How does an antibody hold on to a surface crowded with charges of both signs? This site on the nucleoid-associated protein EYO12_01235, from Candidatus Saccharibacteria, spans a sheet and neighbouring helices where lysines and glutamates sit side by side. A charged side chain approaching a partner can easily meet a like charge too.

The target sequence: MSKFDQAKMVMQMRKVQKQLAKTVVEVEAGEGAVKIQMTGEQKVKNVEIDPEKVDIENIGELEDWLKDAFRDAIKNSQAEAAEKMKPFLGGGGLGNLGL

The starting antibody Fv: VH: EVQLQESGPGLVKPSETLSLTCTVSGFSVKHAAVSWVRQPPGKGLEWLGVMWYDGDTDYNSVFKSRLTISKDNSKNQVSLKLSSVTAADTAVYYCARERFKYSTFDYWGQGTLVTVSS VL: DIVLTQSPDSLAVSLGERATINCRASESLISSGYSFLHWFQQKPGQPPKLLIYRASNRLSGIPDRFSGSGSRTDFTLTISSLQAEDVAVYYCHQYKIVEQTFGGGTKVEIK

Predicted starting complex, target first:
């Protein structure tokens, strides 16, 4: 592998990382009770809670919906990263890219 | 009740800085994102940038070198400054609240016309 | 940048007939299983008004004659039976990436 090939790969990976920082990932849980917006690099941009769908006497349910939504947002951001990195990974797994 | 209201000078001289303020009620800019969008007369909508809840910003790359968006949480205001204006910057300027339920904007101000003229 | 190209630029339709507006994105608007393409209506002297979010979801209070369809890069707004109050400019809007963009607009008029 030449030094030019290595430098080209690093530049392309930085381009993909920059694209991920700008990609929006949105998820919801509890039939819309909780909505989370992240970037593809997992920076949280917003969280919305619909007070009409929350039972304040059962906060544990809201906590469960929040856990589900954050887990899904992380999973979906990892899927975005894997999809954008696919052209640069010759037969290697994508799970070790910090995704 | 959610309301957004743009304010600022309606006339700005070429090469000067356009300054606008969006005053909101019914929600807090401390917890929500607000964007600026403009519309030149007879033309389409142009997104300018967003002020995030935490004070971070993102800008339209065309305007990034001339554009500053800021906020004052205590006054519930989001401000826009566009430097070195020309006649091409004449437009109606809107502020709009992001609504993540819809993945887009739900409430807009009425808009304020800014004319760049000598 | 994601470029949105609307067609046609203007459209004249007889009352009660179908109006069809197209929006094409320069890249896929899918993220997390949703198409981040939205439709706004703008009447003269007014701010834009949301009609359809995430390609096909009609906002509460919007008449049934408005519908959105499409996925990925090709999207359509349909007004099944044009009414006089539907005379407006219609814009598509993408929010798949933080640098948001609007289409150029389609002016709908009564023929």
């Amino acid at each position: 592998m030449s030094k030019f090939d290595q430098a080209k790969m690093v530049m392309q990976m930085r381009k993909v990382q920059k694209q991920l920082a700008k990609t929006v990932v949105e998820v919801e849980a509890g039939e819309g009770a909780v909505k989370i917006q992240m970037t593809g690099e997992q920076k949280v941009k917003n969280v919305e809670i619909d007070p009409e769908k929350v039972d304040i006497e059962n906060i544990g349910e809201l906590e469960d919906w929040l856990k589900d939504a954050f887990r899904d947002a992380i999973k979906n951001s990892q899927a975005e990263a894997a999809e954008k990195m696919k052209p640069f990974l010759g037969g290697g797994g994508l799970g070790n890219l910090g995704l | 009740e959610v309301q957004l209201q743009e304010s600022g000078p309606g006339l700005v001289k070429p090469s000067e800085t356009l300054s606008l303020t969006c005053t909101v009620s019914g929600f807090s800019v401390k917890h929500a994102a607000v964007s600026w969008v403009r519309q030149p007369p007879g033309k389409g909508l142009e997104w300018l940038g967003v002020m995030w809840y935490d004070g971070d910003t993102d800008y339209n790359s065309v305007f990034k070198s001339r554009l500053t968006i800021s906020k004052d949480n205590s006054k519930n205001q989001v401000s826009l400054k566009l430097s070195s204006v020309t006649a091409a910057d004449t437009a109606v300027y809107y502020c709009a609240r992001e609504r993540f339920k819809y993945s887009t904007f739900d409430y807009w101000g009425q808009g304020t016309l800014v004319t760049v003229s000598s | 940048d994601i470029v949105l190209t609307q067609s046609p630029d203007s459209l004249a339709v007889s009352l009660g007939e179908r109006a069809t507006i197209n929006c094409r994105a320069s890249e896929s608007l899918i993220s997390s299983g949703y198409s981040f393409l939205h439709w706004f209506q703008q009447k003269p002297g007014q701010p834009p008004k949301l009609l359809i979010y995430r390609a096909s979801n009609r906002l509460s209070g919007i008449p049934d004659r408005f519908s959105g369809s499409g996925s990925r890069t090709d999207f359509t707004l349909t007004i099944s039976s044009l009414q006089a109050e539907d005379v407006a400019v219609y814009y598509c809007h993408q929010y798949k990436i933080v640098e948001q963009t609007f289409g150029g607009g389609t002016k709908v008029e009564i023929k």

All structures and binding effects here are model predictions, and experiments might tell a different story. Antibody residues carry H: or L: for the heavy or light chain and are numbered sequentially along each. Unprefixed residues belong to the target. Each mutant is built on the current lead and compared with it.

## Mutant 1: Three polar side chains

H:Asp58Pro + H:Ser103Ile + L:Lys96Leu underperforms in silico, so the starting design stays. The swaps remove side chains that form a salt bridge with Lys45 (H:Asp58) and hydrogen bonds with Glu26 and Lys35 (H:Ser103). Those losses could matter, but no reliable pose emerges and no swap can be singled out.

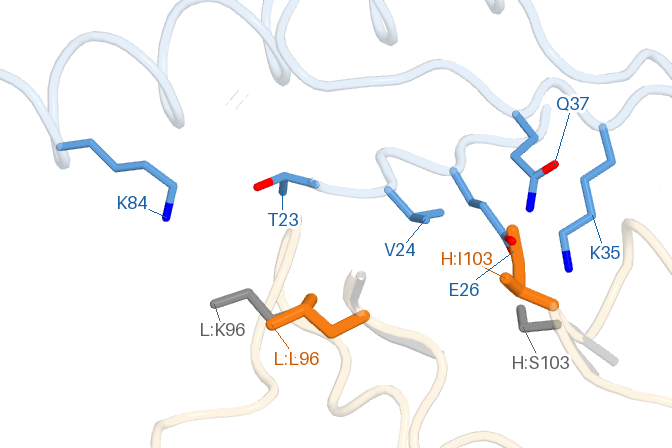
L:Lys96Leu and H:Ser103Ile overlaid on the earlier pose near Val24, Glu26 and Lys35, with old side chains gray, new ones orange and target residues blue. The close-ups each come from a single predicted structure, whose polar contacts are dashed; the discussion ignores those that don't recur across predictions.

## Mutant 2: Amides in three loops

H:Tyr53Gln + H:Phe100Asn + L:Ser32Asn comes out ahead in the prediction and becomes the current lead. H:Gln53 trades packing against Lys45 for a hydrogen bond to Asn46. H:Asn100 loses touch with Gln37 but adds a backbone hydrogen bond to Glu48, while L:Asn32 hydrogen-bonds to Asn76. Nearby, L:Arg54 gains a salt bridge with Glu28. Amides plausibly suit this polar surface, though the credit belongs to the set.

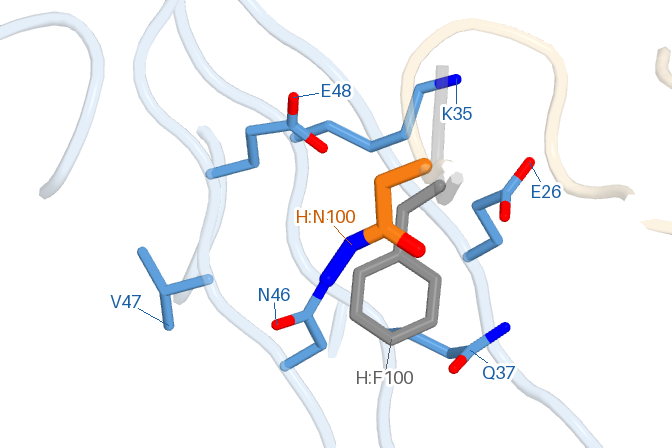
H:Phe100Asn beside Lys35, Gln37, Asn46 and Glu48.

## Mutant 3: Tyrosine in CDR-L2

L:Arg54Tyr is predicted to be very harmful and is dropped. The arginine pairs with Glu26 and Glu28, despite the like charge of Lys35 close by. The tyrosine version cannot be placed with confidence, suggesting that those salt bridges outweigh the repulsion.

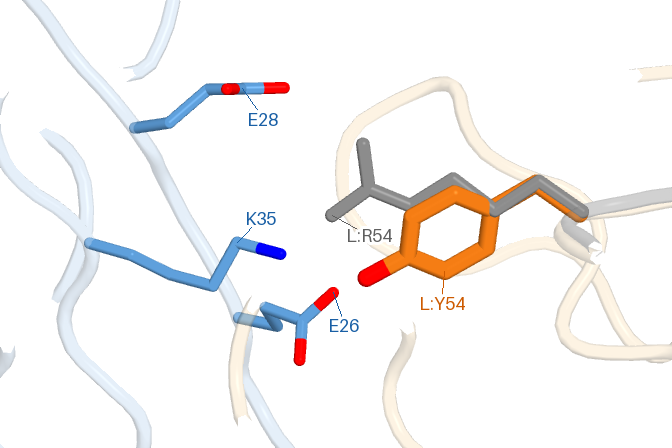
L:Arg54Tyr overlaid on the earlier pose, with Glu26, Glu28 and Lys35.

## Mutant 4: Leucine against the helix

L:Asn32Leu is predicted to be harmless but brings no gain, so asparagine stays. Leucine gives up the hydrogen bond to Asn76 and packs against Asn76 and Ala79. Nonpolar contact seems an adequate substitute here.

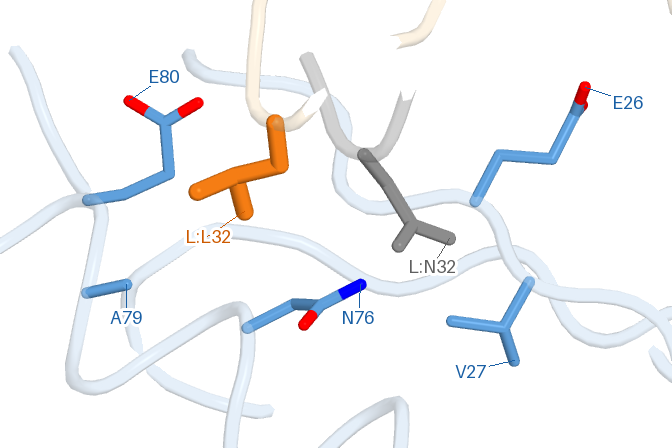
L:Asn32Leu next to Asn76 and Ala79.

## Mutant 5: A ring at L:31

For L:Ser31Tyr, the predicted effect is strongly negative, and the lead is unchanged. The serine in CDR-L1 hydrogen-bonds to Glu80. Tyrosine holds its hydroxyl much farther out and may not fit, although the modelled complex is too uncertain to confirm this.

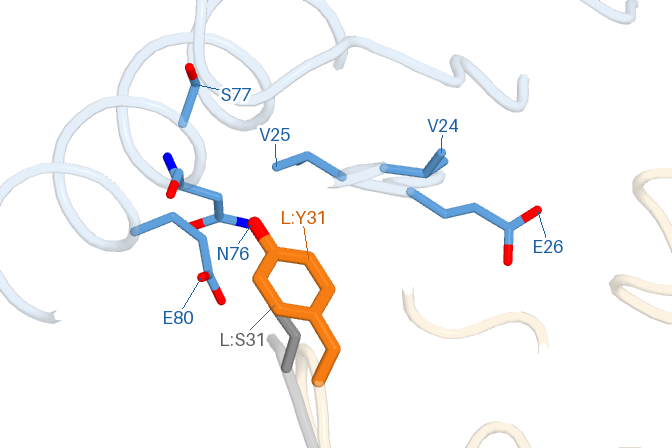
L:Ser31Tyr near Val24, Asn76 and Glu80.

## Mutant 6: Isoleucine in CDR-H3

H:Asn100Ile is predicted to strengthen binding and takes over as the current lead. Asparagine rests against Lys35, Asn46 and Glu48. Isoleucine keeps that packing and extends it to Glu26, Ile36, Gln37 and Val47. The backbone hydrogen bond to Glu48 survives, while the one to Lys35 goes.

Even charged residues have hydrocarbon stems, and a branched nonpolar side chain can nestle among them. That broader fit probably explains the gain.

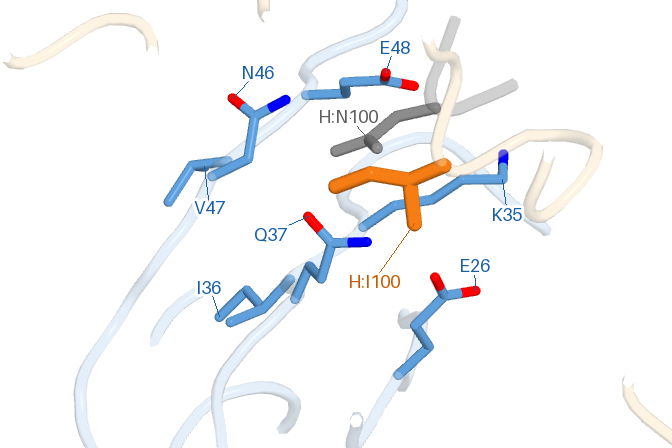
H:Asn100Ile among Glu26, Lys35, Ile36, Gln37, Asn46, Val47 and Glu48.

## Mutant 7: Aromatics and an alanine

H:Ser103Tyr + L:Lys96Trp + L:Ile97Ala falls far behind in the prediction and is set aside. In the lead, H:Ser103 hydrogen-bonds to Glu26, L:Lys96 pairs backbone to backbone with Val24, and L:Ile97 leans on Lys22. Crowding or lost packing could be responsible, but without a trustworthy pose the cause stays open.

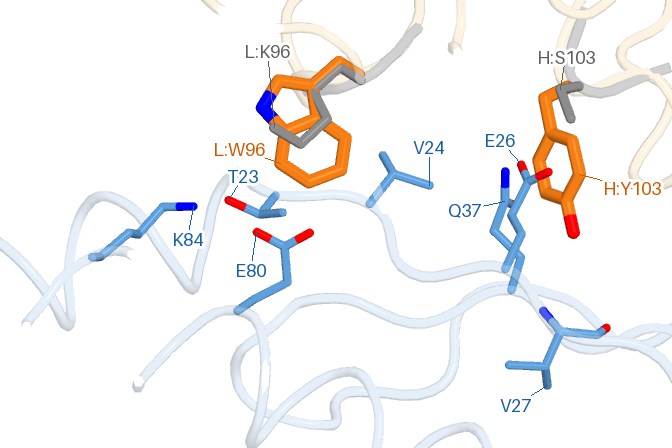
L:Lys96Trp and H:Ser103Tyr overlaid on the earlier pose, near Val24, Glu26 and Lys84.

## Mutant 8: Phenylalanine and two glycines

H:Arg99Phe + L:Ser31Gly + L:Tyr95Gly is predicted to weaken binding sharply and goes no further. It strips away the side chains behind a salt bridge to Glu48, a hydrogen bond to Glu80 and packing on Val24, respectively. Glycines may also loosen the loops. No dependable pose is available to separate these effects.

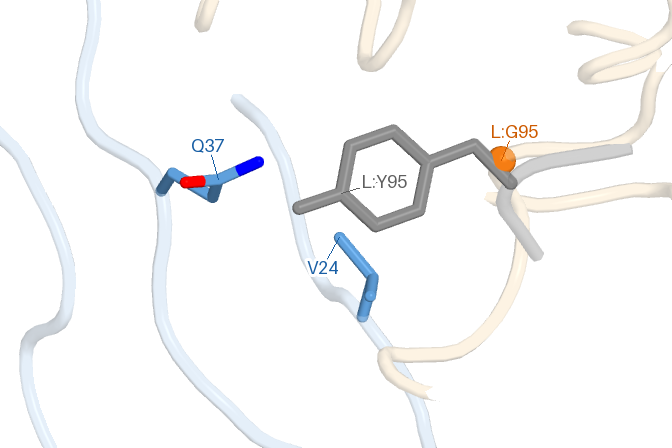
L:Tyr95Gly overlaid on the earlier pose, beside Val24 and Gln37.

## Mutant 9: Serines out, serine in

H:Ser103Gly + L:Ser31His + L:Phe36Ser underperforms badly in silico, leaving the lead in place. H:Ser103 and L:Phe36 both touch Glu26, whereas their smaller replacements make no lasting target contact. L:His31 exchanges the serine's bond to Glu80 for one to the backbone of Val24. Other residues pick up contacts with Glu26, apparently without making up the loss.

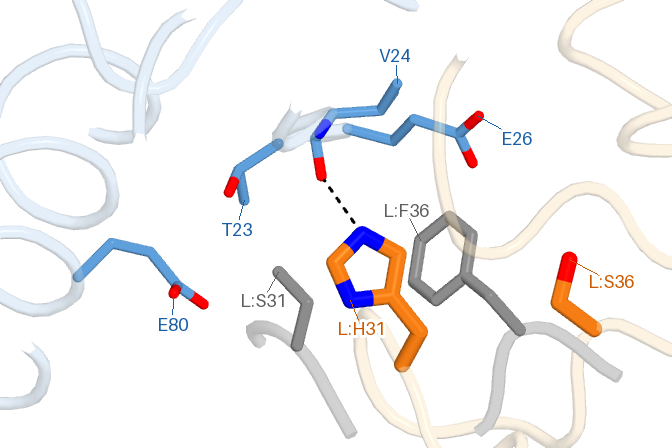
L:Ser31His and L:Phe36Ser near Val24, Glu26 and Glu80.

## Mutant 10: Arginine facing Glu26

The predicted effect of H:Ser103Arg is strongly negative, so serine stays. The new contacts look attractive: a salt bridge replaces the hydrogen bond to Glu26, and arginine also reaches the backbone of Val24. However, L:Phe36 loses Glu26, L:Tyr95 loses Val24, and H:Lys101 loses its backbone bond to Glu48. The long side chain seems to win its contacts at its neighbours' expense.

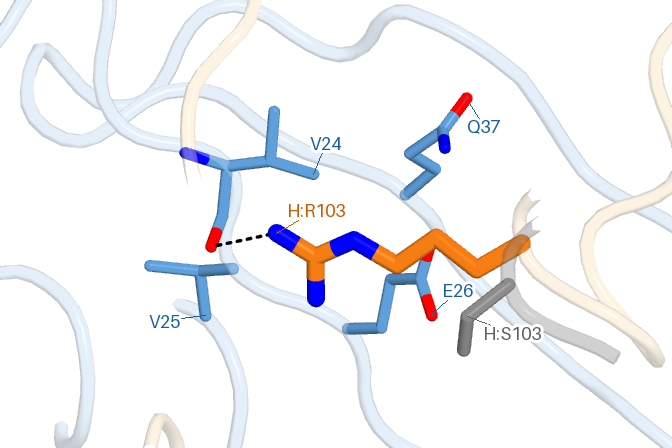
H:Ser103Arg beside Val24 and Glu26.

## Mutant 11: Serine at L:32

L:Asn32Ser comes out about level in the prediction, and asparagine is retained. Serine lets go of Asn76 but keeps a hydrogen bond to the backbone of Glu26, while L:Ser31 gains one to the backbone of Val24. As with leucine, the side-chain bond to Asn76 appears dispensable.

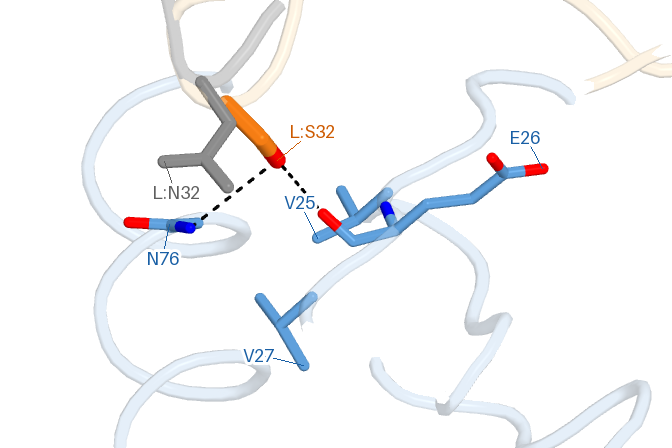
L:Asn32Ser near Glu26 and Asn76.

## Mutant 12: Charge reversal in CDR-L3

L:Lys96Glu is predicted to weaken binding greatly and is discarded. The lysine lies near Lys84, so reversing its charge might seem sensible. Glutamate, though, ends up near Glu80, exchanging one like-charge neighbour for another. Backbone pairing with Val24 persists, but L:Asn32 loses its bond to the backbone of Glu26. An acid is probably a poor match beside the glutamates here.

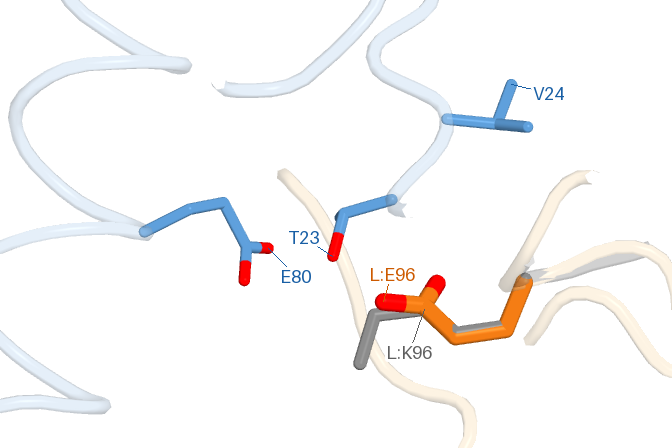
L:Lys96Glu with Thr23, Val24 and Glu80.

## Mutant 13: Arginine at H:100

H:Ile100Arg comes out far behind in the prediction, and isoleucine stays. Arginine makes backbone hydrogen bonds to Lys35 and Glu48, but its packing shrinks to Glu48 alone and no salt bridge appears. Losing isoleucine's broad contact is the likely cost.

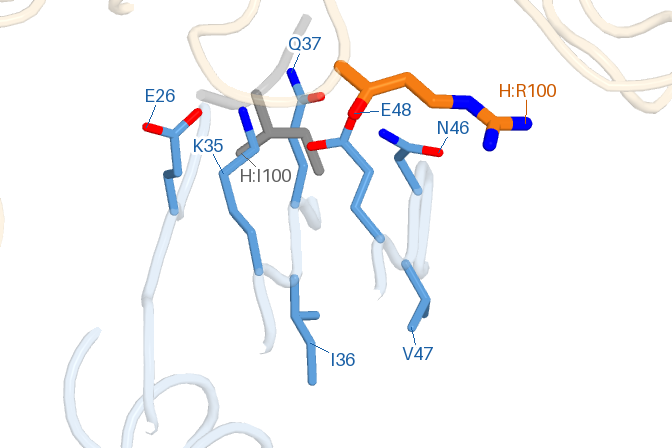
H:Ile100Arg near Lys35, Gln37 and Glu48.

## Mutant 14: H:53, L:34 and L:97

H:Gln53Tyr + L:Tyr34Arg + L:Ile97Leu outperforms the current lead in silico and replaces it. L:Tyr34 only grazes Glu28, whereas arginine forms a salt bridge with it. The restored H:Tyr53 packs on Lys45 instead of Asn46, and L:Leu97 merely brushes Lys22, Thr23 and Val24, where isoleucine leaned on Lys22. The salt bridge is an appealing explanation, but it is not tested alone.

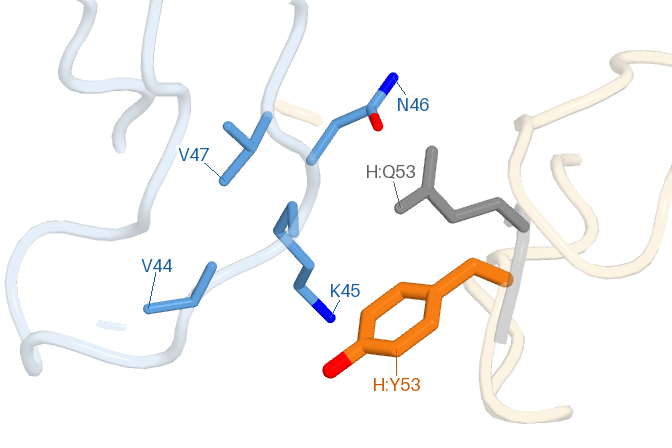
H:Gln53Tyr beside Lys45 and Asn46.

## Mutant 15: Two charges and a proline

H:Tyr53Glu + H:Ile100Lys + H:Ser103Pro is predicted to be very harmful and is not kept. H:Glu53 hydrogen-bonds to Asn46 in place of the tyrosine's packing on Lys45. H:Lys100 packs only against Glu48, echoing arginine, and H:Pro103 loses the hydrogen bond to Glu26. Any of these could contribute.

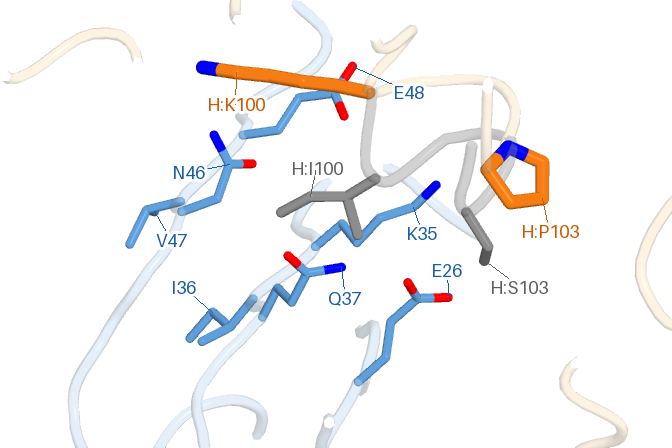
H:Ile100Lys and H:Ser103Pro near Glu26, Lys35 and Glu48.

## What this target wants

The best design is mutant 14: VH: EVQLQESGPGLVKPSETLSLTCTVSGFSVKHAAVSWVRQPPGKGLEWLGVMWYDGDTDYNSVFKSRLTISKDNSKNQVSLKLSSVTAADTAVYYCARERIKYSTFDYWGQGTLVTVSS VL: DIVLTQSPDSLAVSLGERATINCRASESLISNGRSFLHWFQQKPGQPPKLLIYRASNRLSGIPDRFSGSGSRTDFTLTISSLQAEDVAVYYCHQYKLVEQTFGGGTKVEIK

It differs from the start by H:Phe100Ile + L:Ser32Asn + L:Tyr34Arg + L:Ile97Leu. It comes out far ahead of the start in the prediction, with moderate confidence in the modelled interface.

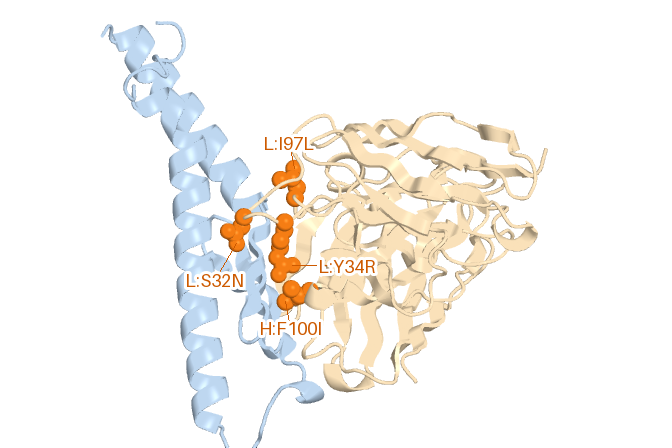
The final complex, with the target pale blue, the binder pale orange and side chains that differ from the start as orange spheres.

The predictions favor a branched nonpolar side chain at H:100, spread across the sheet, with matched charges around it. In the final model, H:Asp56 and H:Asp58 meet Lys45, with H:Asp56 also reaching Lys43, while H:Arg99 meets Glu48 and L:Arg34 meets Glu28. Arginine at L:54 is also favored over tyrosine, although it is not among the final contacts.

Small hydroxyl side chains suit H:103 and L:31, facing Glu26 and Glu80. The aromatics H:Trp52, H:Tyr53, L:Phe36 and L:Tyr95 supply packing, and L:Lys96 and L:Val98 pair with the target's backbone at Val24 and Lys22. L:32 is forgiving, accepting asparagine, serine or leucine.

The predictions discourage bulk at H:103 and L:31, a long positive side chain at H:100 and an acid at L:96. On this surface, a new salt bridge seems worthwhile only when the surrounding packing survives.